The target was a CbrC family protein from Geobacteraceae.

Target sequence: MVTFKYFDDPMKFSYLTEGEVACSICGSVEVCFDGGGFYGDRKIEAICPNCLKEGKLIDLEISTNEVTVPDLAEQLGSKELAQELTVIIEHCTPPLPTWQDKEWPFKDGDFCKFIKIASQSDFSNPEELFDAIDESLRFDHSATAFWEMLPEAEITCIEDGNYDTSFYLFMAGRNKIVTWDCN

Starting binder sequence: RKRRIEQRYRKDKAEMRDRIEELRDELRDNPGLSKEERARIRQQIKDLNFLMILTFLEYLELMA

A model of the two together, with the target as the first chain:
């Protein structure tokens, strides 16, 4: 089983091909990540998990996600680490299942690990959800308002996330971080 | 009355989605665009994405 540092379960929560297809890189016939939403001037149809993790998109200049953290090298205290993590997020990590942009949250000195599309089952109470919501996305709304926006039923795969708004659960160490967007 | 609020929201959302798709098509269909022009188009998309969020929140407030 191929694992990713910043994405917990891409077989449930990323964009997969319909059934098994030949990887555009190595020809392996398996369920691959769909290349339709990737960033870059070159196009591929599909990439298997192993080729993605091995960084086969790097030389093609194809990205799956975006790093938009200002002054990342300064925040990390290392230009080399900033470059390394940027390569991992943008070229070696499965795409986020977001409706809008695929920008990766950064908190407390590292990128957050994406876990799942969230529902009320992922939180004990509205305050826990509210405290987890990224400050830039809180606006003037209350914990109760966000709780009512969050689906009640557990979301177990990307196909179950057929709501106009979606909440995305990340972990920064032990802390829950939530982003959200709308379609 | 709530029906009118919902109809306006759906119309505004559809217009913003349509504009976003036009901008995405422009990026896809015009390989000769400069890096600077591509960045401007991507920024327009980001601005519209943010406006969609604000529009949704306004809708929720009106429907409360």
């Amino acid at each position: 089983m191929v694992t990713f540092k910043y994405f917990d379960d891409p077989m449930k929560f990323s964009y997969l091909t319909e059934g098994e297809v030949a990887c555009s890189i190595c020809g392996s016939v398996e369920v691959c990540f769909d290349g339709g939403g990737f960033y870059g001037d070159r196009k591929i149809e599909a990439i298997c998990p192993n080729c993605l993790k091995e960084g086969k998109l790097i030389d093609l200049e194809i990205s799956t996600n975006e790093v938009t953290v200002p002054d990342l090298a300064e925040q990390l205290g290392s230009k080399e680490l900033a470059q390394e993590l940027t390569v991992i997020i943008e070229h070696c990590t499965p795409p986020l299942p977001t409706w809008q942009d695929k920008e990766w949250p950064f908190k407390d000195g590292d990128f957050c690990k994406f876990i799942k599309i969230a529902s009320q089952s992922d939180f004990s109470n509205p305050e826990e959800l509210f405290d987890a919501i990224d400050e830039s996305l809180r606006f003037d709304h209350s914990a109760t308002a966000f709780w009512e926006m969050l689906p009640e039923a557990e979301i177990t795969c990307i196909e179950d996330g057929n709501y106009d708004t979606s909440f995305y659960l990340f972990m920064a160490g032990r802390n829950k971080i939530v982003t959200w967007d709308c379609n | 009355r709530k029906r009118r609020i919902e109809q306006r929201y759906r119309k505004d959302k559809a217009e913003m989605r349509d504009r976003i798709e036009e901008l995405r098509d422009e990026l896809r269909d015009n390989p000769g665009l400069s890096k600077e022009e591509r960045a401007r188009i991507r920024q327009q998309i980001k601005d519209l994405n943010f406006l969609m969020i604000l529009t949704f929140l306004e809708y929720l407030e009106l429907m409360a």

All structures and binding effects described here were computed rather than measured, and they may be mistaken.

When the binder was edited by R17K, in its first helix, it was predicted to bind the target more strongly. The starting design had no reliable placement on the target, whereas this variant settled into a defined one. Its K17 packed against and hydrogen-bonded to target N183, the loop residue that ends the chain. Lysine keeps the positive charge of arginine but has a smaller tip, which may have fitted this spot more easily. The variant became the parent, the design on which subsequent substitutions were made.

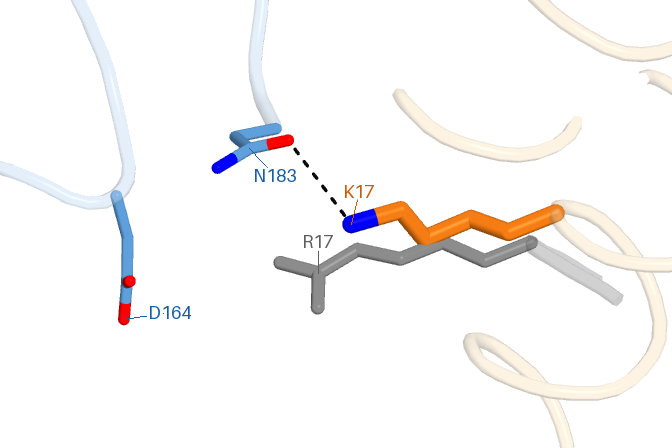
R17K near target D164 and N183, with the old side chain in gray, the new one in orange and target residues in blue. Throughout, dashed lines are the polar contacts of just the one model drawn; the text follows the consensus of the predictions, so the two can differ.

Introducing K13F and K17N together greatly decreased the predicted affinity. In the parent, both of these first-helix lysines hydrogen-bonded to target N183, K13 through that residue's backbone. Phenylalanine has no side-chain donor, and asparagine is uncharged and much shorter than lysine. The variant could not be placed with confidence, plausibly because this anchor was lost, although the two substitutions could not be judged separately. The parent was retained.

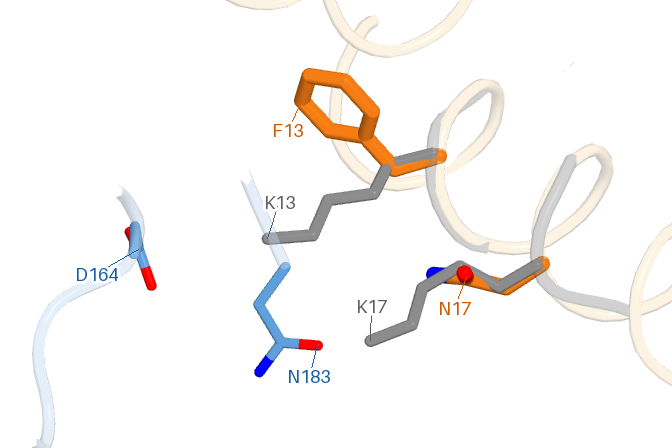
K13F and K17N, laid onto the parent's pose, near target D164 and N183.

Relative to the parent, the pair K17R and R42S sharply weakened the modelled association, and no dependable pose remained. The first substitution undid the lysine that bonded to target N183. The second removed an arginine in the binder's second helix that lay against target Y39 and formed a salt bridge with target E66. Since the starting design also carried R17 and also lacked a pose, the reversion alone could have explained the result. Neither substitution was kept.

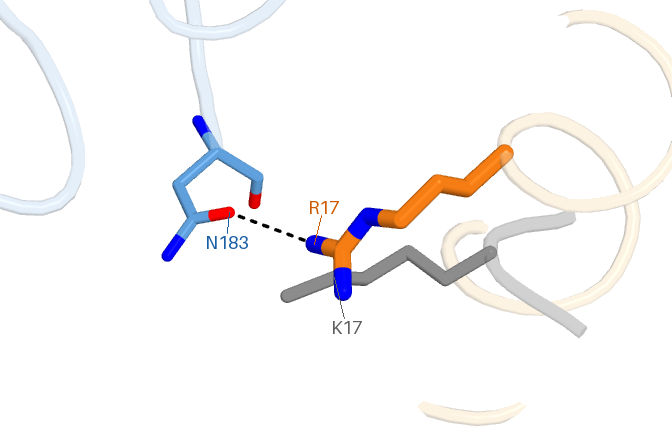
K17R near target N183.

Binding was next evaluated for R28E with L57D, which hurt it severely in the prediction. Binder R28, in the first helix, had only grazed target K43. Binder L57, in the second, had nestled against target F139, H141 and W180. Placing a short, charged aspartate among these rings would sacrifice hydrophobic contact and partly strip a carboxylate of its water. L57D was therefore the likelier reason that the variant had no credible pose, though it was not tested alone. The parent stood.

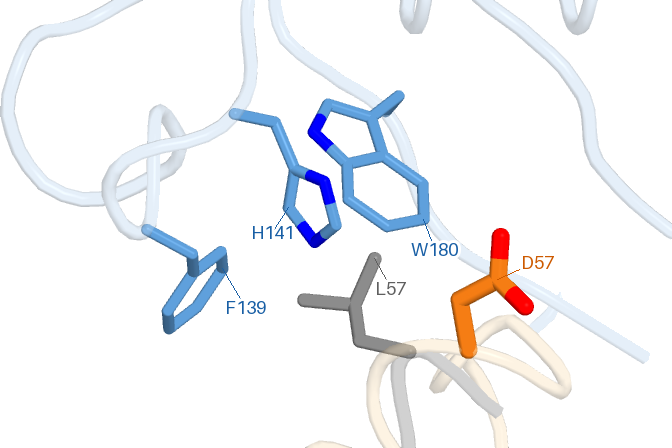
L57D, laid onto the parent's pose, near target F139, H141 and W180.

When the parent was edited by I53H, it was expected to bind far less strongly. Binder I53, one helical turn from L57, had packed against target F139, W180 and D181. With histidine there, the binder no longer had a well-defined position on the target. A flat, rigid imidazole may have been unable to fit a space that accommodated an aliphatic chain. The substitution was discarded.

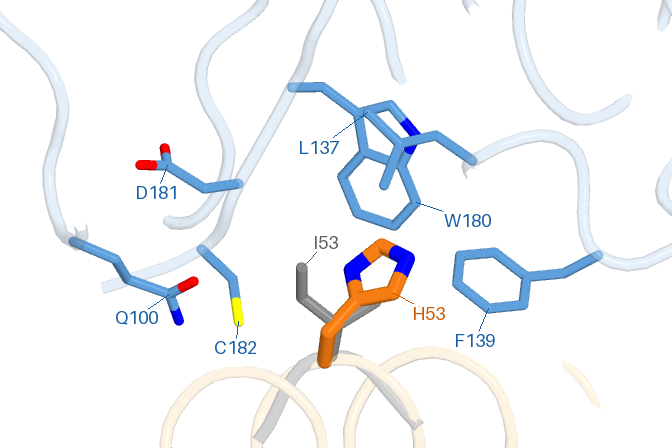
I53H, laid onto the parent's pose, near target Q100, L137, F139, W180, D181 and C182.

Introducing R42K and N49Y into the second helix left the computed affinity about the same. K42 made no consistent contact in place of the arginine's interactions with target Y39 and E66. Elsewhere, binder K46 lost its salt bridge to E66, and binder I53 lost contact with target D181. At position 49, asparagine had touched target Q100 and hydrogen-bonded to both Q100 and D101. Tyrosine instead packed against Q100 and D181 and bonded to the backbone of target C182. Gains and losses may have cancelled, and the parent was unchanged.

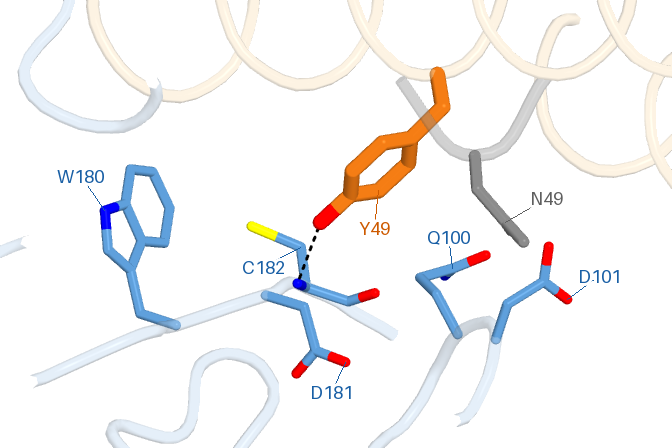
N49Y near target Q100, D101, W180, D181 and C182.

Compared with the parent, K46N combined with L57T weakened the predicted association drastically. Binder K46 had formed salt bridges with the target's loop residues E66 and E103, which a neutral asparagine could not reproduce. Threonine, shorter and more polar than leucine, was poorly suited to fill the space beside target F139, H141 and W180. Either loss might have accounted for the absence of a reliable pose, and the variant was set aside.

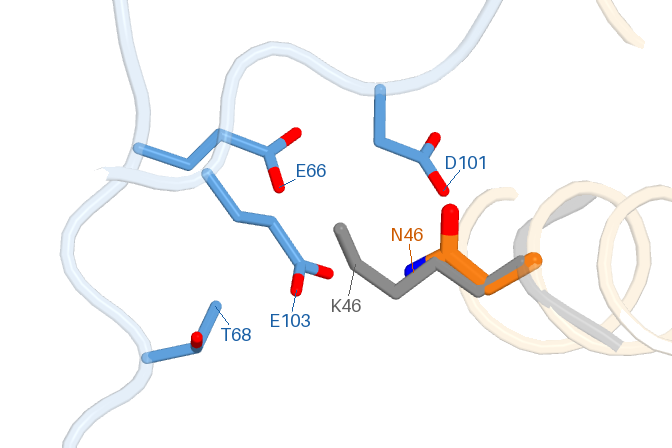
K46N, laid onto the parent's pose, near target E66, T68, D101 and E103.

Binding was then computed for R42K alone, which hurt it. The lysine only brushed target E66, where arginine had formed a salt bridge and also rested on target Y39. The contacts of binder K46 with E66 and of binder I53 with target D181 disappeared again. Charge alone was evidently insufficient, perhaps because lysine lacks the reach and flat face of the guanidinium group. Since the same substitution had been roughly neutral alongside N49Y, the tyrosine had probably compensated for it. R42 was retained.

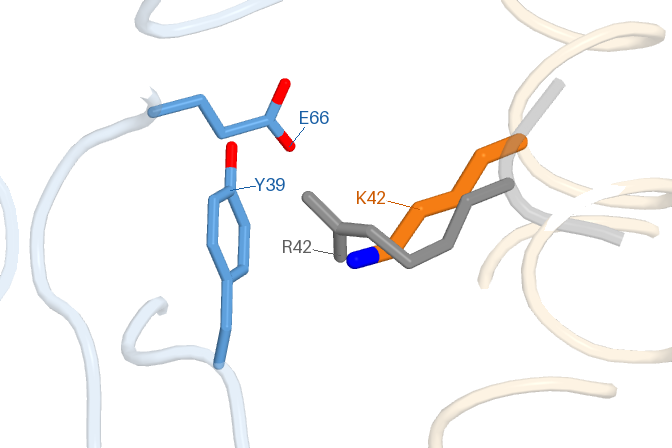
R42K near target Y39 and E66.

With the substitution I53K, the binder was predicted to hold the target more strongly. Lysine preserved the isoleucine's packing against target F139, W180 and D181, extended it to L137, and added a hydrogen bond to Q100. Binder L57 also gained contact with target M149, although binder R42 lost its salt bridge to E66 and binder F56 its contact with W180. Unlike histidine, lysine offers a flexible hydrocarbon stem that can lie along nonpolar groups while its amine reaches a polar partner, which may explain their opposite effects. This variant became the parent.

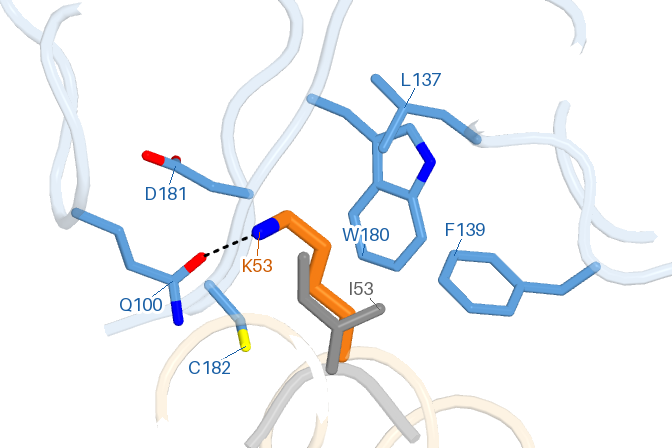
I53K near target Q100, L137, F139, W180, D181 and C182.

Introducing N49Y and L54K increased the modelled affinity. Y49 gave up the asparagine's hydrogen bonds to target Q100 and D101 but packed against both residues, and binder K46 gained a salt bridge to D101. K54 lay against target F139, as the leucine had, while adding positive charge near a target surface rich in acidic residues. The earlier comparison suggested a benefit from tyrosine, but the credit could not be divided here. Both substitutions were carried forward.

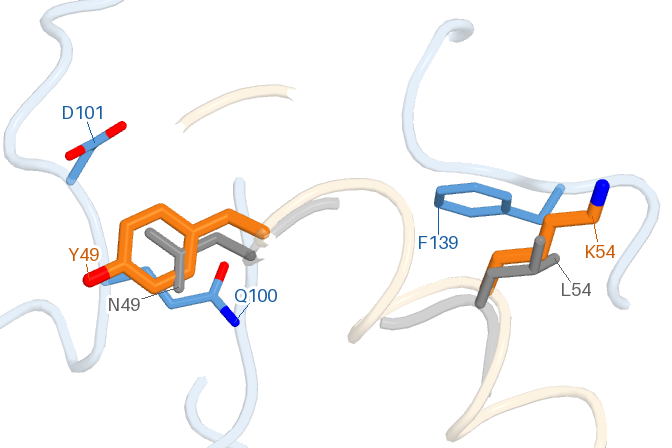
N49Y and L54K near target Q100, D101 and F139.

Relative to this parent, R38K together with K53I weakened the computed association. Binder R38, in the second helix, had formed a salt bridge with target D41, which the lysine scarcely reached. Isoleucine at position 53 still packed against target F139 and W180, but the hydrogen bond to Q100 and the contacts with L137 and D181 were gone. This agreed with the earlier advantage of lysine at 53, although the lost salt bridge may also have contributed. Neither substitution was adopted.

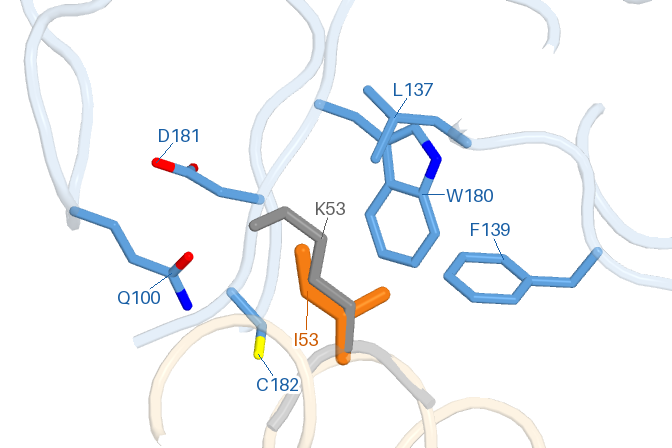
K53I near target Q100, L137, F139, W180, D181 and C182.

Binding was assessed for K17R with Y49S, which hurt it greatly in the prediction. R17 touched target N183 without making the lysine's hydrogen bond. S49 hydrogen-bonded to target D101 but lacked the tyrosine's packing against Q100 and D101. Binder K46 also lost its salt bridges to target E66 and D101, and binder K53 lost its bond to Q100. A new hydrogen bond from binder R24 to the Q100 backbone apparently did little to offset these losses, and the parent was kept.

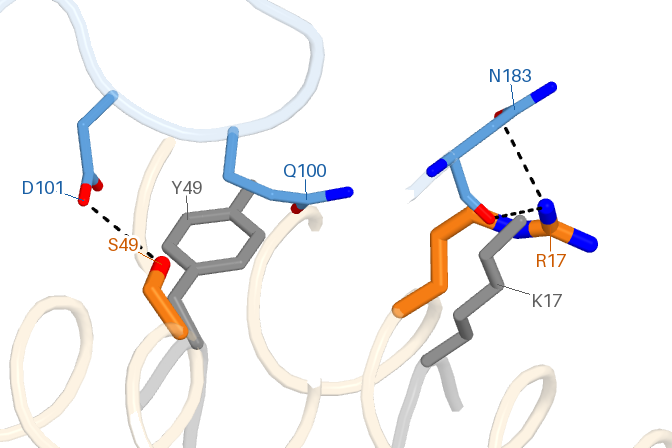
Y49S and K17R near target Q100, D101 and N183.

When the parent was edited by F50E, it was expected to bind about as strongly as before. Phenylalanine at this second-helix position had packed against target F139, and glutamate did so too, presumably through its methylene groups. An aromatic ring thus seemed dispensable here, and even a negative charge was tolerated. With no clear gain, F50 remained in the parent.

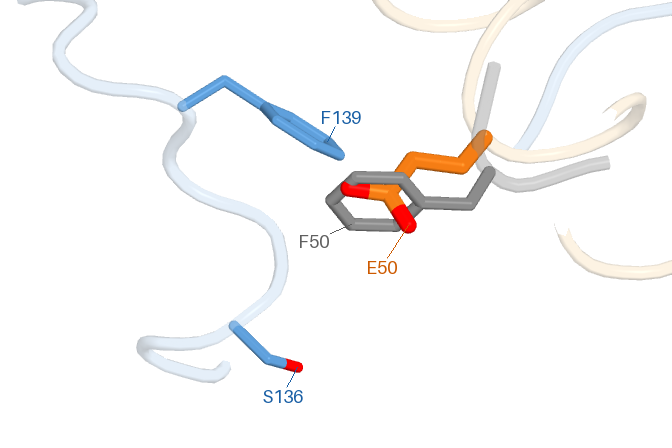
F50E near target S136 and F139.

Introducing Y49S by itself decreased the predicted affinity. Serine again traded the ring's packing for a hydrogen bond to target D101, and the same bonds from binder K46 and K53 were lost. New contacts from binder K17, K46 and M52, to target N183, E103 and Q100 respectively, did not make up the difference. The tyrosine therefore appeared to support its neighbors' interactions as well as making its own. The penalty was smaller than that of the double substitution with K17R, implying a separate cost for arginine at 17. Y49 was retained.

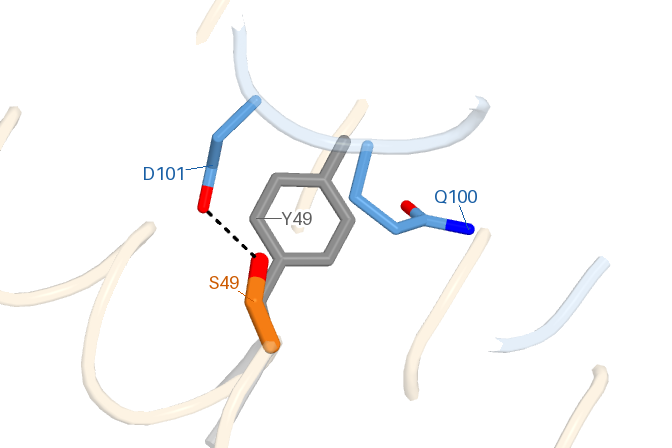
Y49S near target Q100 and D101.

Against the parent, the combination of F50R and F56L strengthened the modelled association. R50 maintained the packing against target F139 and added a hydrogen bond to the backbone of target S136, which neither phenylalanine nor glutamate had made. L56, also in the second helix, kept the contacts with target T165 and C182 but lost the one with M149. The new hydrogen bond was a plausible source of the gain, though neither substitution was examined alone. Both were kept.

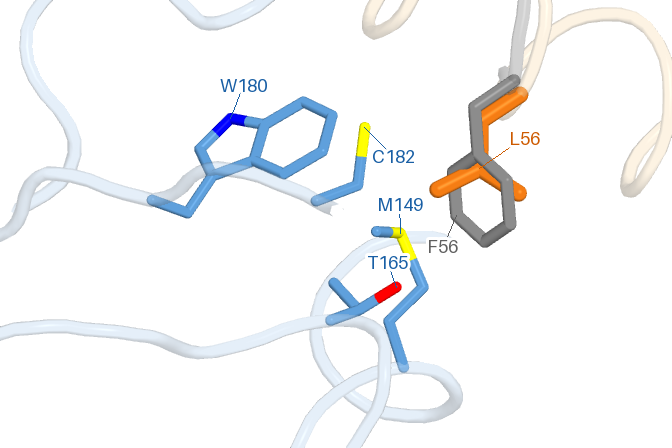
F56L near target M149, T165, W180 and C182.

This variant was the best overall. It carried R17K, N49Y, F50R, I53K, L54K and F56L, had a confidently modelled interface, and was predicted to bind far better than the starting design.

Final binder sequence: RKRRIEQRYRKDKAEMKDRIEELRDELRDNPGLSKEERARIRQQIKDLYRLMKKTLLEYLELMA

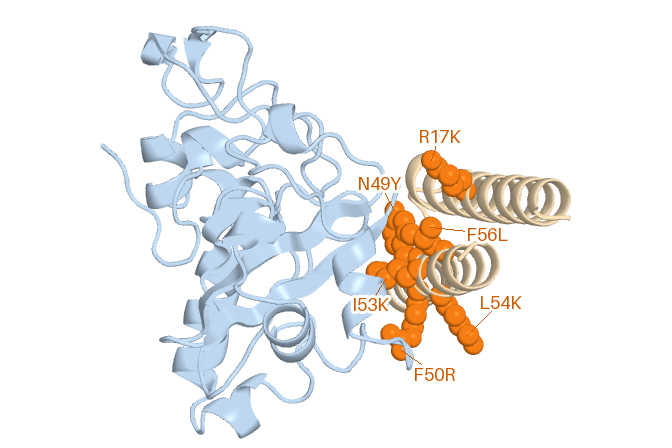
The final complex, with the target in pale blue, the binder in pale orange and the side chains that differ from the start as orange spheres.

The predictions favored a binder whose second helix carried most of the interface. At its nonpolar end, L57 packed against target F139, H141, F146, M149 and W180, flanked by binder M52, L56, L60 and E61. Toward the middle, long basic side chains were preferred or accepted: K53, R50 and K54 all lay against target F139, with K53 bonding to Q100 and R50 to the S136 backbone. Binder position 49 favored a broad tyrosine ring against target Q100 and D101, beside a K46 that paired with target E66, D101 and E103. From the first helix, K13 and K17 held target N183.

The predictions disfavored histidine at binder position 53, serine at 49, arginine at 17 and, where tested alone, lysine at 42. They also argued against short polar residues at 57 and against removing the lysines at 13 and 46, although that evidence came only from double substitutions.